The target is a MORN repeat variant from Streptomyces: MDQRIDIDDPNVTMDDGEHLYYQGIPFTGEAVEYQRGALVSLITYKEGVEDGPVREWYTDGTLRSDGVMRDGFPAGEFQRWHPNGRLAARTIMSDNGLRQLAQFEWDEQGSLTKEWHAERD

The starting binder is a nanobody (VHH): EVQLVESGGGLVQPGGSLTLSCAASGFTFSDSGMAWYRQAPGKKRELVAGIYHRGRARYMDSVKGRFTISRDNAKNSVYLQMNSLRAEDTAVYYCAAGDELHWFGADYWGQGTLVTVSS

Here is the predicted structure of the unmutated complex.
Amino acid sequence: MDQRIDIDDPNVTMDDGEHLYYQGIPFTGEAVEYQRGALVSLITYKEGVEDGPVREWYTDGTLRSDGVMRDGFPAGEFQRWHPNGRLAARTIMSDNGLRQLAQFEWDEQGSLTKEWHAERD
Amino acid sequence: EVQLVESGGGLVQPGGSLTLSCAASGFTFSDSGMAWYRQAPGKKRELVAGIYHRGRARYMDSVKGRFTISRDNAKNSVYLQMNSLRAEDTAVYYCAAGDELHWFGADYWGQGTLVTVSS
């Protein structure tokens, strides 16, 4: 169902309005990026705009980040991992993706090193 | 270890232009997304623009067509070109970065540079 395209495909273009096109049509599906043959990025598009799951990997296949985009911006929680596979960060975004509401960070040994919350309204 | 240093803020009249710069060090800049946020007096800090590690950009609606984010991987720098400035653009502008290809997981922040738009 969902089409998957390589972001480096010559048929992929992007306009000034930040819409992604494939063969001249606003793209719906998954756009992937490879580095040295390894999958490093997957971004879900709906009619040319990031909408749905997004994921990143280190070149050894370890998960690097995971979250959801809605209408071109992050929605809710994003998680990031160290190259050793341990959780590195949680970032909580507002519903419209314009404000960071909270940030949690851990070192490579798993110890919490940062906890930050935005001011309440 | 990680440092983000903003510059280029100042006083400008409505309709004017400024270029903000952010010099980055202490991480692999070319594999990192970058963002500009701003905080106006009495307001919450908000995303202005983000740039993917490969240069694709996103902008908040109120700045589209007026602001351009760009990056120069050779200089480990990200820029914000601000044109057609308005009083509501008055804010402290912050450069942000994270250990990810996208621009929204900001782990590191600069100290900010003040932009004042006033007649």

The site spans target strands and loops, with acidic residues (Glu33, Glu50, Glu56), basic ones (Arg64, Arg80) and a nonpolar patch (Met69, Phe73, Pro74, Phe78). The nanobody, numbered sequentially rather than by an antibody scheme, meets it through CDR2, CDR3 and part of the framework. Every structure and every verdict on binding here comes from computation, not measurement. Each round modifies the best design so far, called the incumbent.

## Round 1: p.Leu101Asn

In CDR3, Leu101 rests against the target's Val40, Glu56 and Arg64, and its backbone hydrogen-bonds to that glutamate. Asparagine here is predicted to be damaging, so the starting design stays. Asn101 only grazes target Glu56, and the neighbouring binder His102 loses its backbone bond to the same residue. A small polar side chain probably cannot replace leucine's packing.

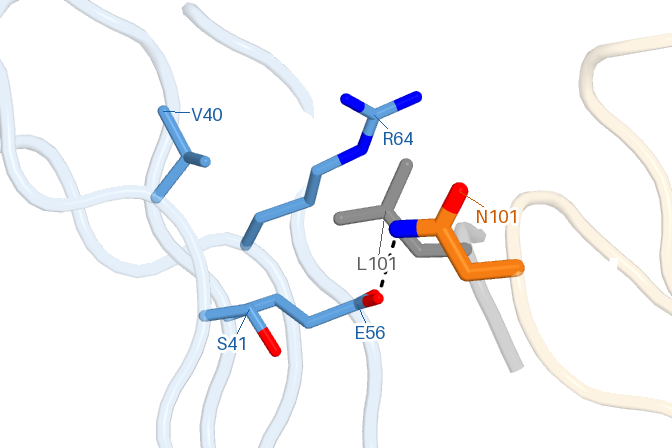
The p.Leu101Asn site beside target Val40, Glu56 and Arg64, with the old side chain gray, the new one orange and target residues blue. In every panel, a dashed line is a polar contact in that particular model; some don't hold up in repeat predictions, and the text doesn't count them.

## Round 2: p.Glu100Ile and p.His102Ser

Both positions lie in CDR3. Glu100 touches target Arg80, while His102 contacts target Ile43 and hydrogen-bonds to target Glu56. The pair is predicted to be severely damaging and is dropped. The variant cannot be placed reliably on the target. Losing histidine's bulk and bonds may matter, but the two effects cannot be separated.

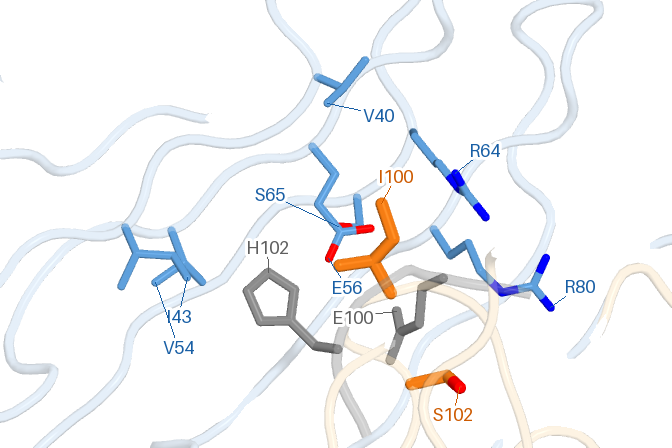
The p.Glu100Ile and p.His102Ser variant laid onto the incumbent's pose, near target Ile43, Glu56 and Arg80.

## Round 3: p.Asp31Gly and p.Arg58Gln

Asp31 in CDR1 hardly reaches target Gln35 and Arg64. Arg58 in CDR2 forms salt bridges with target Glu18 and Glu50. Together the substitutions are predicted to be highly damaging, and the incumbent stands. No trustworthy binding geometry emerges. Removing a positive charge beside two acids is a plausible cause, though glycine could also loosen CDR1.

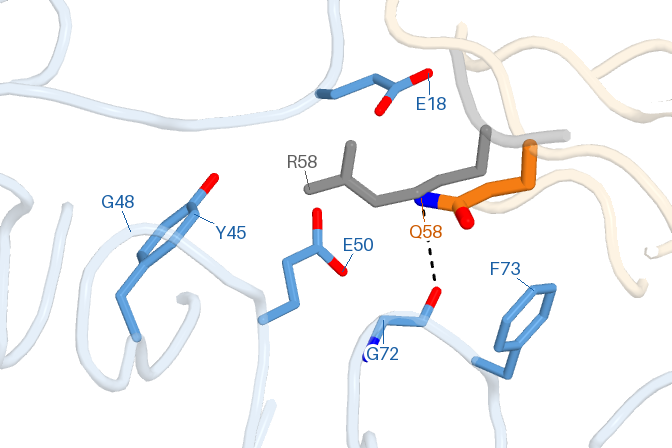
The p.Arg58Gln site with target Glu18, Glu50 and Gly72.

## Round 4: p.Arg58Lys

Besides its salt bridges, binder Arg58 touches target Gly72 and bonds to the backbone of target Glu18. Lysine is predicted to be advantageous and joins the incumbent. It keeps the bridge to target Glu50 and trades the Glu18 contacts for a hydrogen bond to the Gly72 backbone. Binder Tyr52 and Arg56 gain bonds to target Glu50 and Gly17, respectively. The slimmer cation may let CDR2 settle more comfortably.

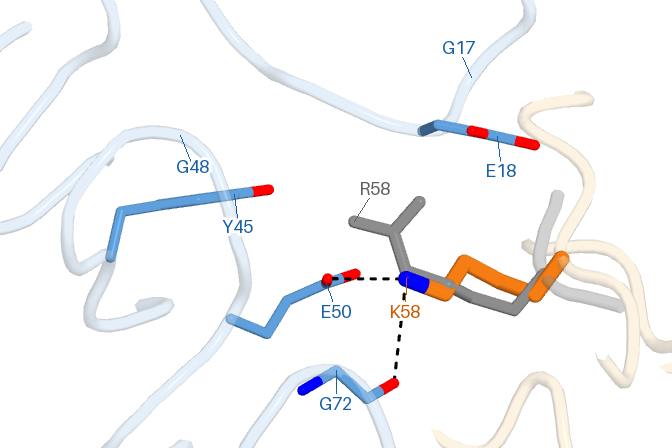
The p.Arg58Lys site with target Glu18, Glu50 and Gly72.

## Round 5: p.Phe104Asp

Phe104 in CDR3 nestles among target Met69, Pro74, Phe78 and Met93. The prediction for aspartate is severely damaging, so phenylalanine stays. The modelled complex is too uncertain to assign contacts. A carboxylate in this nonpolar patch would probably shed water without finding a compensating partner.

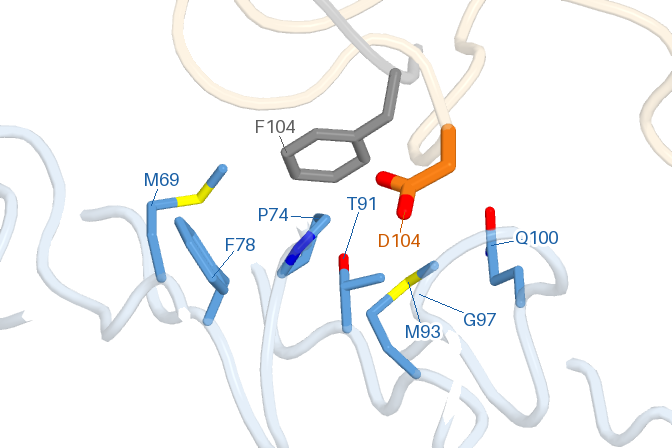
The p.Phe104Asp site among target Met69, Pro74, Phe78 and Met93.

## Round 6: p.Arg56Ile

Arg56 in CDR2 touches target Met14, hydrogen-bonds to target Gly17 and Tyr45, and pairs with target Glu50. Isoleucine is predicted to be tolerated, with no clear gain, and is not adopted. It retains only the contact with target Met14, which suggests that arginine's polar bonds bring little net benefit.

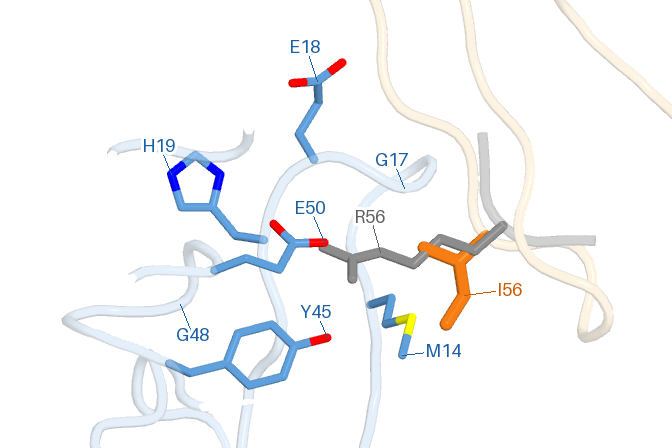
The p.Arg56Ile site near target Met14, Gly17, Tyr45 and Glu50.

## Round 7: p.Phe104Ala and p.Gly105Gln

In CDR3, Phe104 occupies the nonpolar patch, whereas Gly105 has no consistent partner. This combination is predicted to be advantageous, and both substitutions carry forward. Ala104 still touches target Pro74 and Phe78, while Gln105 lies against target Phe78 and Thr91 and hydrogen-bonds to the threonine. The aromatic ring appears dispensable in this setting, perhaps because glutamine covers adjacent surface, but neither substitution can be credited alone.

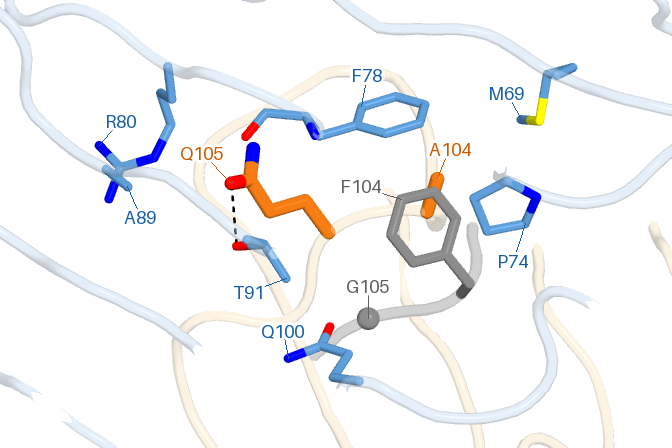
The p.Phe104Ala and p.Gly105Gln sites with target Pro74, Phe78 and Thr91.

## Round 8: p.Glu100Gly

Binder Glu100 now touches target Ser65 and forms a salt bridge with target Arg80. Removing its side chain is predicted to be neutral, leaving the incumbent in place. Gly100 merely brushes target Glu56 and Arg64. Binder Asp99 picks up a bridge to target Arg80, which may offset the loss.

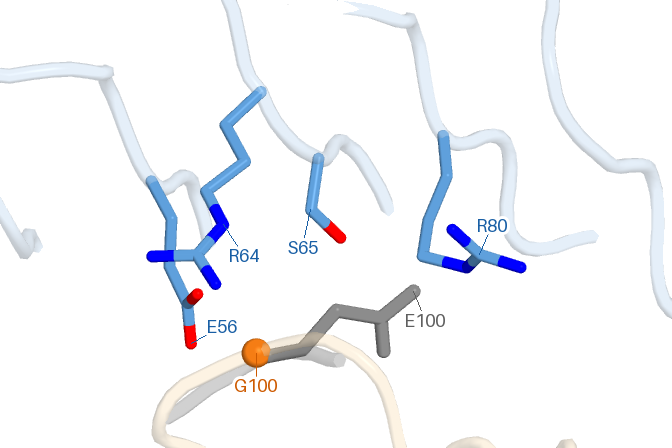
The p.Glu100Gly site near target Glu56, Arg64, Ser65 and Arg80.

## Round 9: p.Arg56Met

At this stage binder Arg56 contacts the target at Met14, Tyr45, Glu50 and the Glu18 backbone. Methionine is predicted to be advantageous, giving a new incumbent. Met56 gives up the polar bonds and lies against target Ile7 and Met14, while binder Tyr52 switches its hydrogen bonding from target Glu50 to Glu33 and Ser41. A long, flexible nonpolar chain probably helps by reaching target Ile7, which the shorter, branched isoleucine misses.

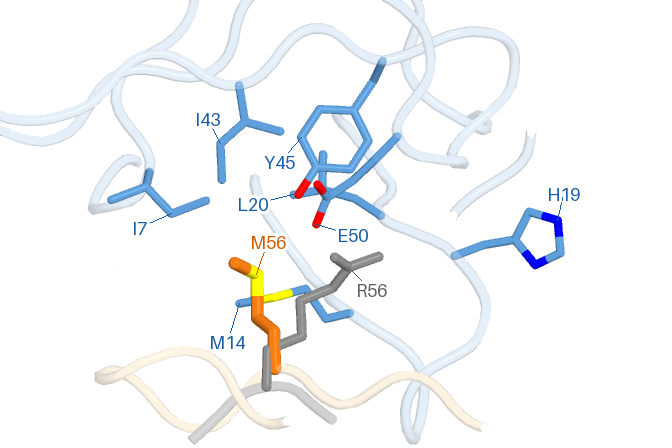
The p.Arg56Met site with target Ile7, Met14, Tyr45 and Glu50.

## Round 10: p.Glu100Thr

Binder Glu100 bonds to target Ser65 and touches target Arg80, but sits near the like-charged target Glu56. Threonine is predicted to be tolerated without improving on the incumbent, which stays. Thr100 contacts target Glu56 and Arg80, while binder Gln105 loses its hold on target Thr91. Reduced repulsion and lost bonds may roughly cancel.

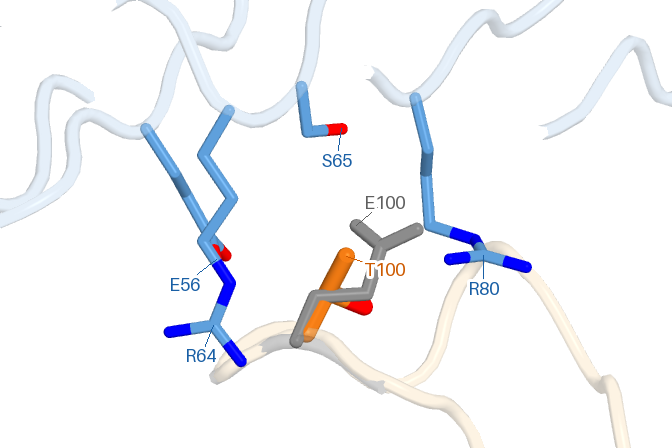
The p.Glu100Thr site near target Glu56, Ser65 and Arg80.

## Round 11: p.Leu101Phe

Binder Leu101 leans on target Val40 and Glu56. The larger phenylalanine is predicted to be damaging, so leucine is retained. Phe101 keeps those contacts and adds target Ser41, so its own contacts do not explain the result. However, binder Tyr52 loses its bonds to target Glu33 and Ser41, hinting that the ring crowds CDR2.

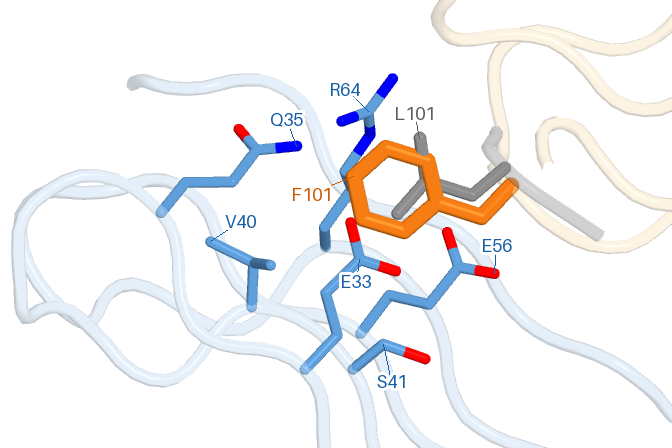
The p.Leu101Phe site with target Glu33, Val40, Ser41 and Glu56.

## Round 12: p.His53Thr

His53 in CDR2 both presses against target Glu33 and hydrogen-bonds to it. A severely damaging effect is predicted for threonine, and the incumbent holds. Thr53 makes no lasting target contact, and binder Tyr52 again loses its bonds to target Glu33 and Ser41. Threonine can donate a hydrogen bond, but is probably too short to do so here.

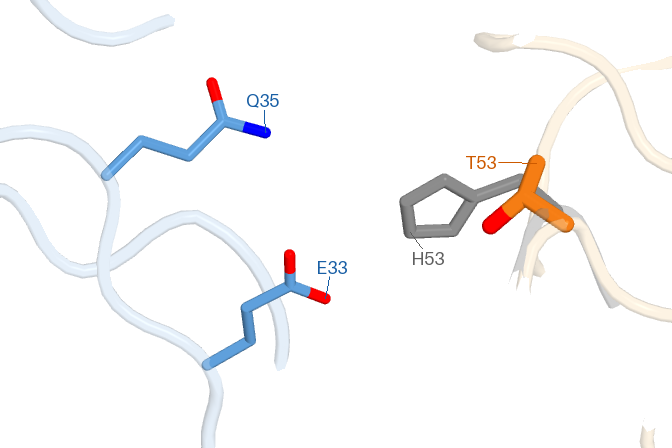
The p.His53Thr site beside target Glu33 and Gln35.

## Round 13: p.Ala57Thr and p.Asp107Glu

Ala57 in CDR2 skims target Gly17 and Glu18. Asp107 in CDR3 pairs with target Arg80 and bonds to target Gln103, close to the acidic target Glu105. The pair is predicted to be neutral and is not kept. Thr57 remains peripheral, while Glu107 preserves both the salt bridge and the nearby repulsion. The unchanged charge pattern probably explains the similar result.

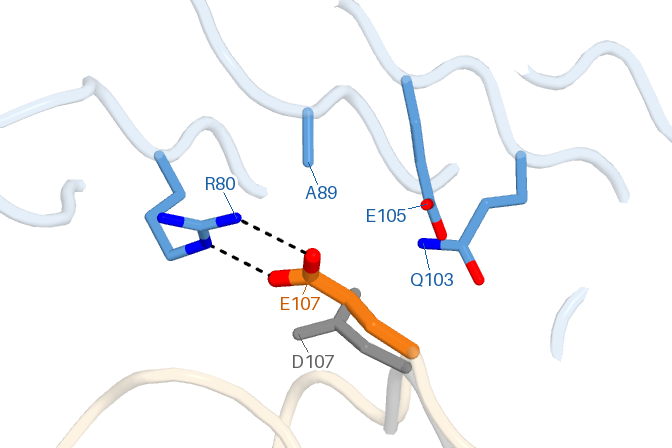
The p.Asp107Glu site with target Arg80, Gln103 and Glu105.

## Round 14: p.His102Phe

Binder His102 now sits against target Ile43, Glu50 and Met69, bonding to Glu50 by its side chain and to target Glu56 by its backbone. Phenylalanine is predicted to be highly damaging and is discarded. Its ring lies instead against target Val54, Glu56, Ser65 and Phe78, with neither hydrogen bond. This acidic neighbourhood seems to need histidine's polarity as well as its ring shape.

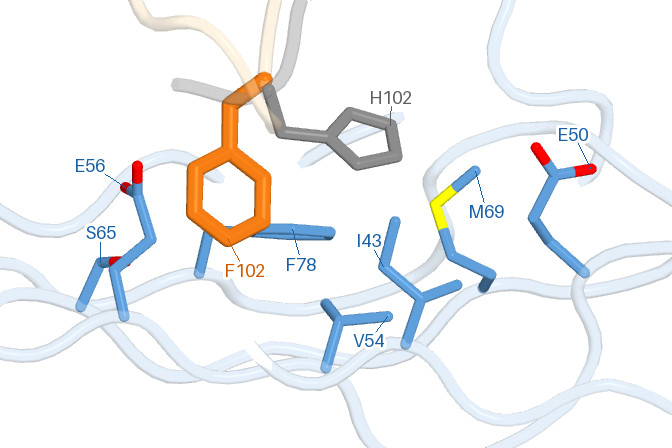
The p.His102Phe site among target Ile43, Glu50, Glu56 and Phe78.

## Round 15: p.Tyr52Arg and p.Glu100Asp

Tyr52 in CDR2 bonds to target Glu33 and Ser41 and rests on target Ile43. Binder Glu100 contacts target Ser65 and Arg80. Changing both is predicted to be severely damaging, and neither change survives. Arg52 still touches target Ile43 but pairs with target Glu50, Asp100 disengages, and binder Asp99 loses its bonds to target Arg64 and Arg80. The tolerance seen at binder position 100 makes tyrosine's loss the likelier cause, though aspartate is not tested alone.

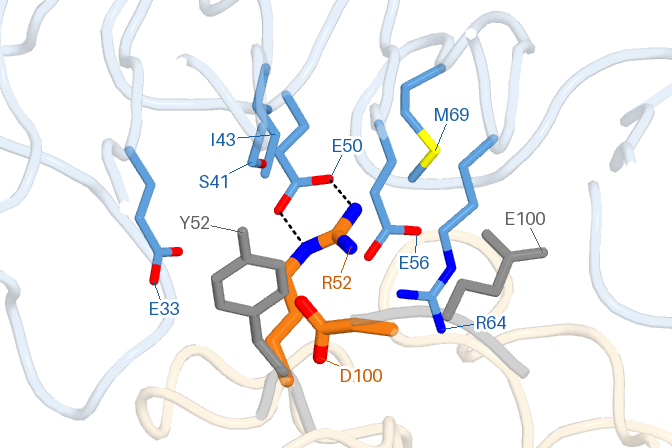
The p.Tyr52Arg and p.Glu100Asp sites with target Glu33, Ser41, Ile43 and Glu50.

## Round 16: p.Glu100Gln

Binder Glu100 still contacts target Ser65 and Arg80, with target Glu56 nearby. Its uncharged counterpart is predicted to be tolerated but no better, so the incumbent remains. The glutamine keeps both contacts without the like-charge pairing, suggesting that charge matters little here.

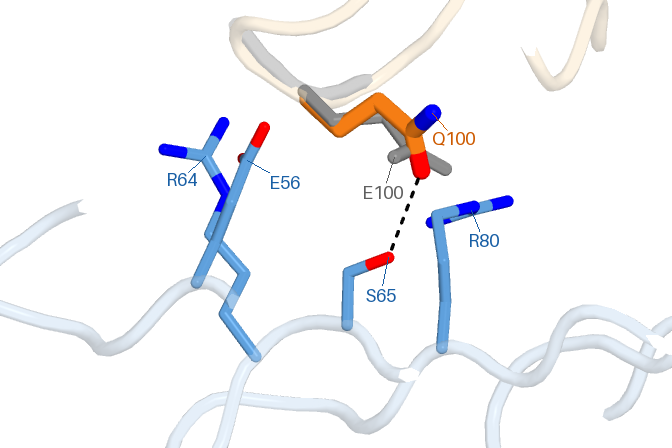
The p.Glu100Gln site near target Glu56, Ser65 and Arg80.

## The resulting design

The best design is the incumbent from round 9, carrying p.Arg56Met, p.Arg58Lys, p.Phe104Ala and p.Gly105Gln. Together these are predicted to be strongly advantageous over the start, and the interface is modelled with confidence.

Its sequence is: EVQLVESGGGLVQPGGSLTLSCAASGFTFSDSGMAWYRQAPGKKRELVAGIYHRGMAKYMDSVKGRFTISRDNAKNSVYLQMNSLRAEDTAVYYCAAGDELHWAQADYWGQGTLVTVSS

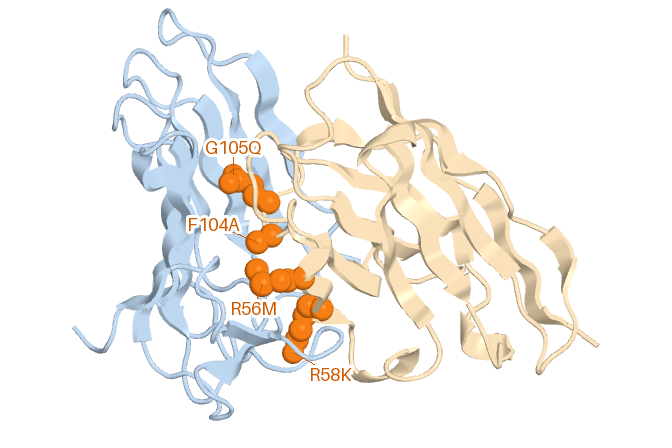
The whole final complex, with the target pale blue, the binder pale orange and side chains that differ from the start as orange spheres.

## What this target wants from a binder

The predictions favor hydrogen-bonding rings facing the target's acids: binder Tyr52 and His53 at target Glu33, and binder His102 near target Glu50 and Glu56. They also favor methionine at binder position 56 to reach target Ile7 and Met14, lysine at 58 beside target Gly72, and a medium-sized nonpolar leucine at 101. Binder Ala104 and Gln105 are preferred as a pair over target Pro74, Phe78 and Thr91, while position 100 accepts glutamate, glycine, threonine or glutamine.

In the final model, binder Arg54, Asp99 and Asp107 supply salt bridges, and Trp103 and framework Leu47 cover nonpolar surface, although no round tests their importance individually.

The predictions argue against replacing binder His53 with a short side chain or His102 with a nonpolar ring, placing an acid at 104, or making 101 small and polar or bulky and aromatic. Losing binder Tyr52 or the positive charge at 58 also looks risky, on the weaker evidence of paired substitutions.